Student: The target is the minor capsid protein from Heyndrickxia, possibly just one domain of it: MMPHTVQLQSYSGSSRYGESYADPVTITHVRVVPKSQLKTQLTFGFNAETIDFASMLFIDVSTSKQITDGAEQDLKIVPKEKDKVIFKGKEYVIQSADELLAGDKVHHYECGLNGV
The starting antibody Fv, numbered sequentially along each chain, is: VH: EVQLLESGGGLVQPGGSLRLSCAASGFTFSSYAMSWVRQAPGKGLEWVSAIRASGDKTYYADSVKGRFTISRDNSKNTLYLQMNSLRAEDTAVYYCVKDPDETDDGPGYVLGSWGRGTTVTVSS VL: QSVLTQPPSVSEAPGQRVTIACSGSSSFASNTAISWYQQLPGKAPTLLIYYNSTRASGVSDRFSGSKSGTSASLAISGLQSEDEADYYCAAYDDSGDVFVFGGGTKVTVL

Predicted structure:
């Protein structure tokens, strides 16, 4: 179930005036899962790792869409570390962006989000 | 081109009612959350109310809860504000506002496009 | 009860740079994306900046926004007479599901 919408701003550089980002791209049909729910979902593995992010963003290549000129289109944007995510009026930075495969194709992305 | 045209303002006595309308065009109205924002004479901006794109959830400032009802008719591309039990402090220009981004998970998070406003005067 | 605080007015000579501060409590403003609105005399407000630093379509690059912690700033470089306006910061407050405006800042071009 992918009920959420986010705005993704691709990281474009750093300067003495701070970080720069591309114009936001709206991505629909994504899922944002808070840390508390993630710990429950992630405990099946026995190698302990400290989760150091507030939420996880799931973007499904086939289900999630991006908005261009007011219309849904197939996902073309690739989420990357340092990208900014806006969700429900709050800003986050992608700390990790993992591609999960189905065969030789990307099936979905799992993005660790931290507050700014 | 996004266009938002408010109407229904006027002079009304305290305790009276008015219904504001906002005719929308130039975008897919049903895909965007909408808001009402008001500005009393000589004062700053005050957010009043918002409604989700589908119309299934409404949001209100404390100053208007129980007196104002926001609604929308997506088949007519029209936003409404029913204002009851009007008070002198409700005197303001009322603006219809569109979120710039498609969302159906909240009231809108940015006030993107603004109408020109309609004036409501509540006076004895 | 969230509040965004702005100075009531700022002034500068033509060609100069002016900045407008917008601050809030840490529980509200620390991660909240800020938007800025320009209201020219006698006109409706228009969106200027959103998501802290993204310029709305058609907005001059003389306008820039930034945010650090609970404090946001709008800068206007190369100040011109047509920049005389009221400027408002605003943000969504998810604790009460309300949208909050700052009190506004009047910019005067000397």
């Amino acid at each position: 179930m992918m009920p959420h919408t986010v705005q993704l701003q691709s990281y474009s550089g750093s300067s003495r005036y701070g970080e720069s980002y591309a114009d936001p791209v709206t991505i629909t049909h994504v899922r944002v899962v808070p840390k508390s729910q993630l710990k429950t979902q992630l405990t099946f593995g026995f190698n302990a790792e400290t989760i150091d992010f507030a939420s996880m963003l799931f973007i499904d290549v086939s289900t999630s869409k991006q908005i261009t000129d007011g219309a849904e289109q197939d996902l073309k944007i690739v989420p990357k570390e340092k990208d900014k995510v806006i969700f429900k009026g709050k800003e986050y930075v992608i700390q990790s962006a993992d591609e999960l495969l189905a065969g030789d194709k990307v099936h979905h992305y799992e993005c660790g989000l931290n507050g700014v | 081109e996004v266009q938002l045209l408010e109407s229904g303002g006027g002079l009304v006595q305290p305790g009276g009612s008015l219904r504001l309308s906002c005719a929308a065009s130039g975008f897919t109205f049903s895909s965007y959350a909408m808001s009402w924002v008001r500005q009393a004479p000589g004062k700053g901006l005050e957010w009043v109310s918002a409604i989700r794109a589908s119309g299934d959830k409404t949001y209100y400032a404390d100053s208007v809860k129980g007196r104002f009802t926001i609604s929308r008719d997506n088949s007519k591309n029209t936003l409404y504000l029913q204002m009851n039990s009007l008070r002198a402090e409700d005197t303001a220009v009322y603006y219809c506002v569109k979120d710039p981004d498609e969302t159906d998970d909240g009231p809108g998070y940015v006030l993107g496009s603004w109408g020109r406003g309609t004036t409501v005067t509540v006076s004895s | 009860q969230s509040v965004l605080t702005q100075p009531p007015s700022v002034s500068e000579a033509p060609g100069q740079r002016v900045t407008i501060a917008c601050s809030g409590s840490s529980s509200f403003a620390s991660n909240t994306a800020i938007s800025w609105y320009q209201q020219l005399p006698g006109k409706a407000p228009t969106l200027l900046i959103y998501y802290n630093s993204t310029r709305a379509s058609g907005v001059s690059d003389r306008f820039s926004g930034s945010k650090s912690g609970t404090s946001a700033s709008l800068a206007i470089s190369g100040l011109q007479s047509e920049d005389e306006a009221d400027y408002y910061c605003a943000a969504y407050d998810d604790s009460g599901d309300v949208f909050v405006f700052g009190g506004g800042t009047k910019v005067t071009v000397l």

Tutor: All structures and binding effects here are inferred by computation, not observed.

Student: What happens with VL A33H, Y51G and D94N?

Tutor: Predicted binding is sharply reduced, and no reliable complex emerges. In the starting design, our template, VL Ala33 hydrogen-bonds backbone to backbone with target Gly89, and VL Asp94 forms a salt bridge with target Lys90. VL Tyr51 hydrogen-bonds to target Gln7 and lies against Pro24 and Ile86. Losing the ring and the charge while crowding a backbone contact could all hurt, but the effects can't be separated.

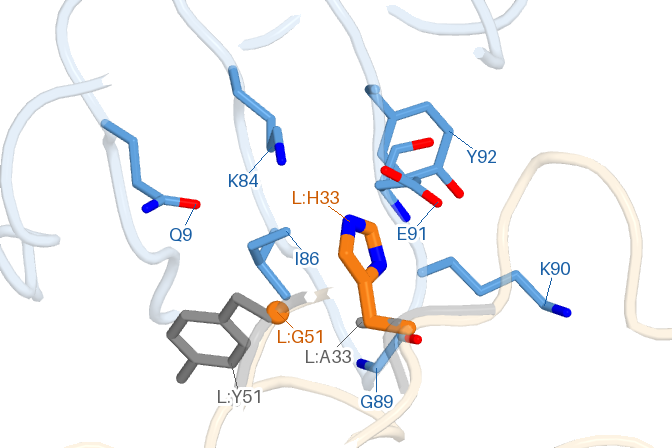
VL A33H and Y51G are overlaid on the template's pose near target Ile86, Gly89 and Lys90, with old side chains gray, new ones orange and target residues blue. Throughout, dashed lines are the polar contacts of just the one model drawn; the text goes by what most predictions agree on, which may be fewer bonds.

Student: And VH E102S with VL N31L and Y51N?

Tutor: This variant badly underperforms in silico, again without a trustworthy pose. In the template, VH Glu102 touches target Ile67, and VL Asn31 pairs backbones with target Glu91. Both variants so far remove the VL Tyr51 ring, which suggests, without proving, that the target's nonpolar patch needs covering.

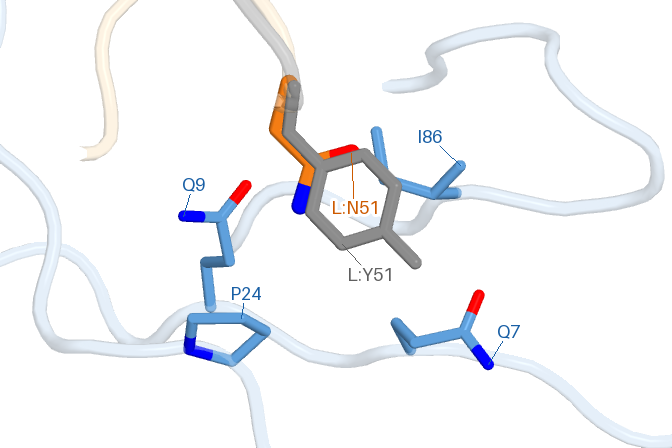
VL Y51N is overlaid on the template's pose beside target Gln7, Pro24 and Ile86.

Student: What about VH D105G and VL A29S?

Tutor: The pair is expected to enhance affinity greatly and becomes the template. In CDR-L1, the previously unengaged position 29 gains a hydroxyl and hydrogen-bonds to target Lys90, while VL Thr32 loses its bond to that lysine. VL Asn31 adds a bond to target Glu91's backbone and contact with Gly115. VH Gly105 gives up the aspartate's contact with target Lys88. A better-seated CDR-L1 may explain the gain, though neither mutation is isolated.

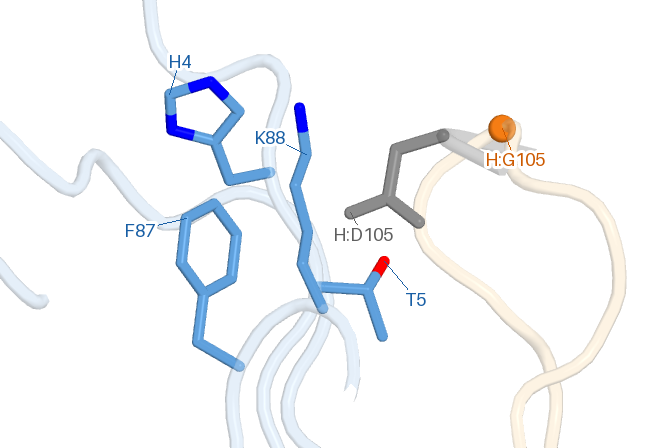
VH D105G is shown near target Thr5, Phe87 and Lys88.

Student: How do VH D101V, VH E102Y and VL N52S fare?

Tutor: Predicted binding is improved, and all three join the template. In CDR-H3, Val101 keeps the contact with target Gln7. Where Glu102 only grazed the target, Tyr102 rests against its Thr26 and Thr28 and bonds to Gln7 through the backbone. VL Ser52 preserves the hydrogen bond to target Glu91. Plausibly, uncharged side chains suit these strands better, with the ring covering the threonines' methyl groups.

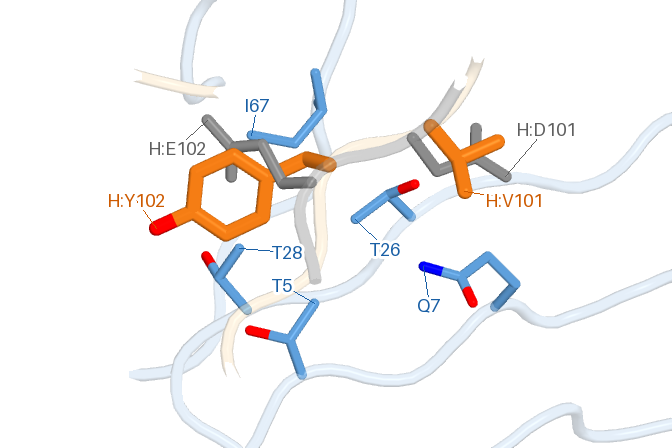
VH E102Y and D101V are shown with target Gln7, Thr26, Thr28 and Ile67.

Student: What do VL T32V and V98S do?

Tutor: They are predicted to be harmless but bring no gain, so the template stands. VL residue 32 only brushes target Gly89, Lys90 and Glu91, with or without its hydroxyl, and VL residue 98 makes no lasting contact either way.

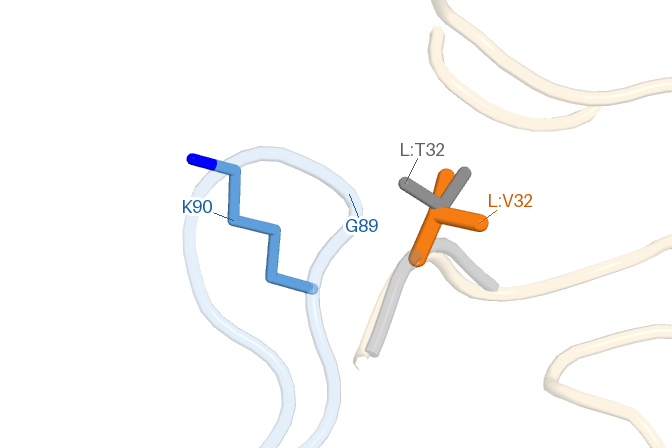
VL T32V is shown beside target Gly89 and Lys90.

Student: And VH Y109E with VL I34T?

Tutor: That combination is computed to be unfavorable. Like the tyrosine, VH Glu109 contacts target Lys88 and Gly89, and it even adds a bond to Gly89's backbone. However, VL Ser29 loses its packing against target Lys90, and VL Tyr51 its bond to target Gln7. A ring may suit this loop better than a carboxylate, which is costly to strip of water. VL residue 34 stays marginal to the interface, but shrinking it could disturb CDR-L1.

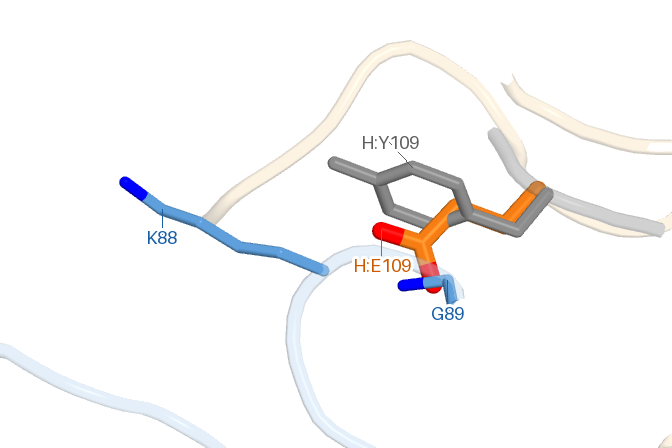
VH Y109E is shown with target Lys88 and Gly89.

Student: What about VH V101H and Y102N, plus VL N31Y and A33N?

Tutor: They are expected to reduce affinity substantially. VH Asn102 loses the tyrosine's hold on target Thr26 and Thr28, although VH His101 now bonds to target Gln7 through its backbone and reaches Pro24. VL Tyr31 trades the asparagine's extra bond to target Glu91 for one to Asn114, and VL Asn33 adds a bond to target Gly89. The new contacts evidently don't compensate; the missing VH ring or a crowded CDR-L1 could be responsible.

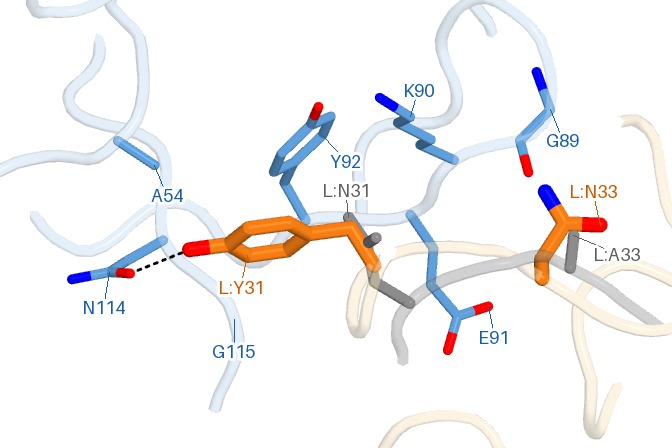
VL N31Y and A33N are shown with target Gly89, Glu91, Tyr92 and Asn114.

Student: How about VH P100H with VL T32V and S53N?

Tutor: Predicted binding is essentially unchanged. VL Asn53 hydrogen-bonds to target Lys84, which the shorter serine hardly reached, but no net benefit appears. VH residue 100 stays unengaged, and VL residue 32 remains peripheral.

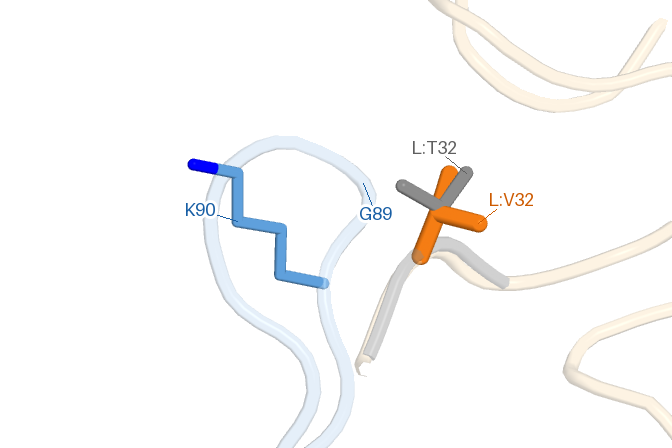
VL T32V is shown next to target Gly89 and Lys90.

Student: And VH S31N, VH G105D and VL A56P?

Tutor: The variant performs about like the template in silico. Both VH positions acquire hydrogen bonds to the target's backbone, Asn31 at Gly70 and Asp105 at Thr5, while VL residue 56 stays out of contact. Such bonds may merely replace bonds to water.

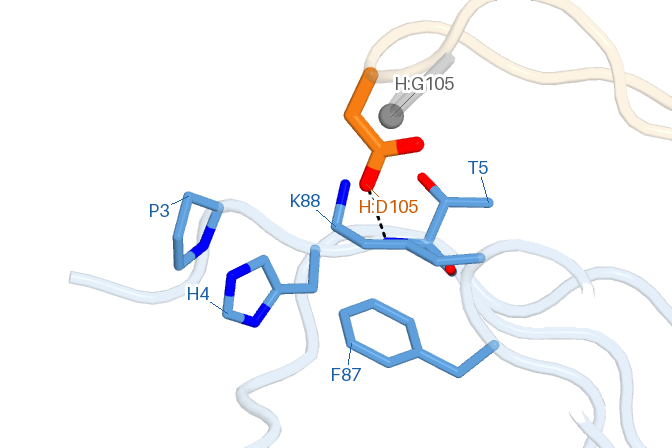
VH G105D is shown near target His4, Thr5 and Lys88.

Student: What follows from VH D104S, VH Y109K and VL T54Q?

Tutor: They are predicted to be very harmful, leaving no dependable pose. In the template, VH Asp104 hydrogen-bonds to target Thr5, VL Thr54 bonds to target Gln9, and VH Tyr109 lies against target Lys88. Lysine at VH 109 could repel Lys88, and both replacements of that tyrosine occur in poorer variants, but the other mutations may share the blame.

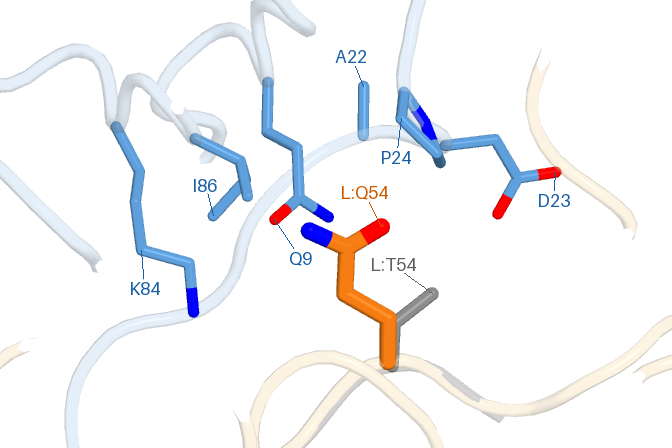
VL T54Q is overlaid on the template's pose near target Gln9, Asp23 and Pro24.

Student: What about VL Y50F and S52G?

Tutor: The pair is computed to be neutral. VL Phe50, in the framework, still rests on target Pro24, so the ring seems sufficient. VL Gly52 loses the bond to target Glu91, and VL Ser29 lets go of target Lys90, at surprisingly little cost.

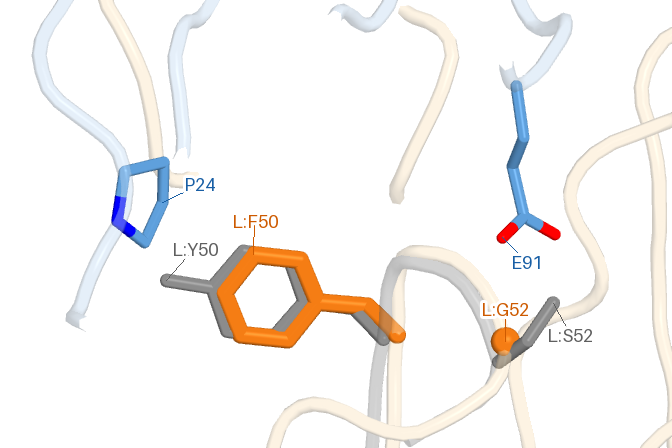
VL Y50F and S52G are shown with target Pro24 and Glu91.

Student: And VH Y32W with G105D?

Tutor: No real change in affinity is expected. Either ring at VH 32 only skims target Gly70. VH Asp105 now forms a salt bridge and a backbone hydrogen bond with target Lys88, without evident reward. Since aspartate has returned twice without penalty, the earlier large gain may owe more to VL A29S than to VH D105G.

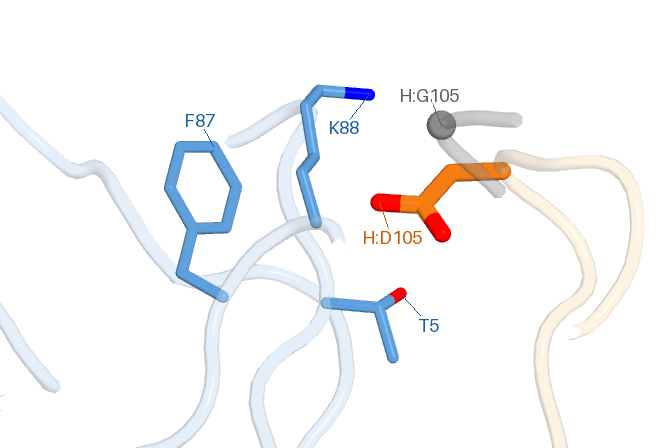
VH G105D is shown with target Thr5, Phe87 and Lys88.

Student: How do VH S31N, T103D and L111M fare with VL S53N?

Tutor: This variant outperforms the template in silico and replaces it. VL Asn53 bridges target Lys84 and the backbone of Glu19, as an amide that both accepts and donates hydrogen bonds can, and VH Tyr102 gains contact with target Gly70. The mutated VH residues make faint contact or none, while VH Asp104 and VL Tyr51 lose their bonds to target Thr5 and Gln7. Both asparagines appeared in neutral variants, so the contacts don't fully explain the gain.

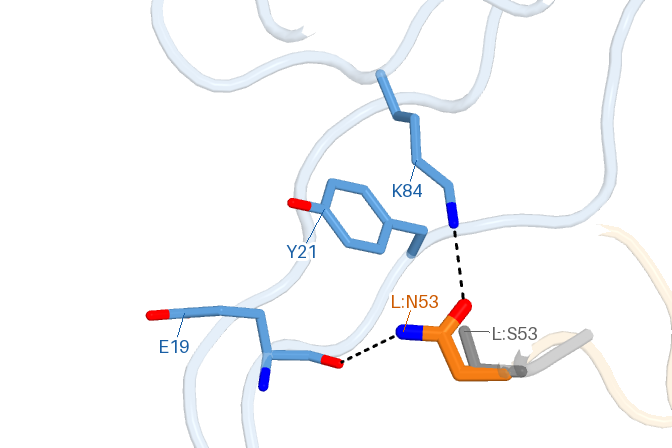
VL S53N is shown with target Glu19, Tyr21 and Lys84.

Student: What about VL N53M and D94Y?

Tutor: Predicted binding stays about level, so neither is kept. VL Met53 exchanges its hydrogen bonds for contact with target Tyr21. VL Tyr94 exchanges the salt bridge for packing against target Lys88 and Lys90, and VL Ser29 disengages. Nonpolar contact may offset the polar losses.

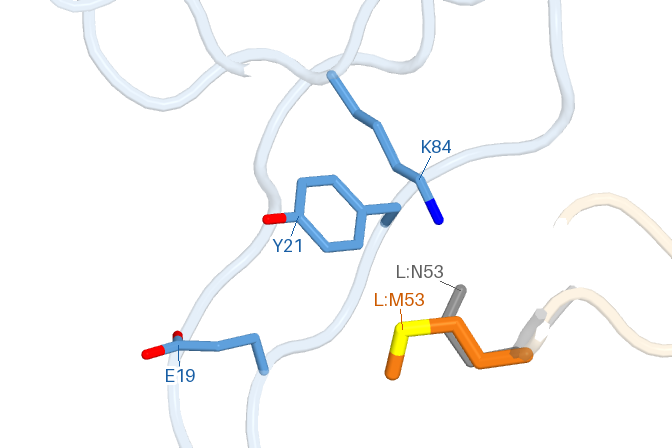
VL N53M is shown with target Glu19, Tyr21 and Lys84.

Student: Which design is best overall?

Tutor: The current template, which far outperforms the start in silico and has a confidently modelled interface. It carries VH S31N, D101V, E102Y, T103D, D105G and L111M, and VL A29S, N52S and S53N: VH: EVQLLESGGGLVQPGGSLRLSCAASGFTFSNYAMSWVRQAPGKGLEWVSAIRASGDKTYYADSVKGRFTISRDNSKNTLYLQMNSLRAEDTAVYYCVKDPVYDDGGPGYVMGSWGRGTTVTVSS VL: QSVLTQPPSVSEAPGQRVTIACSGSSSFSSNTAISWYQQLPGKAPTLLIYYSNTRASGVSDRFSGSKSGTSASLAISGLQSEDEADYYCAAYDDSGDVFVFGGGTKVTVL

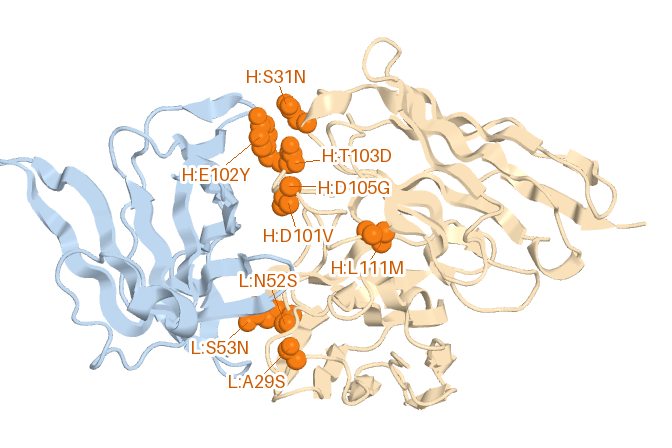
The final complex shows the target in pale blue, the binder in pale orange and side chains differing from the start as orange spheres.

Student: So what does this target want from a binder?

Tutor: The predictions favor aromatic rings at VL 50 and 51 over target Pro24 and Ile86, at VH 102 over target Thr26 and Thr28, and at VH 109 against target Lys88 and Gly89. They also favor CDR-L1 backbone pairing with target Gly89 and Glu91, with compact residues such as VL Asn31 and Ala33.

Around these, the best model has VH Val101 against target Gln7, and small polar residues at VL 29, 52, 53 and 54 meeting target Lys90, Glu91, Lys84 and Gln9. VL 53 also tolerates methionine, and VL 94 takes aspartate or tyrosine.

Although these mutations all come in groups, the predictions argue against shrinking VL Tyr51 or VH Tyr102, placing a charge at VH 109, or enlarging VL 31 and 33. Extra hydrogen bonds or salt bridges at the rim often bring no predicted gain.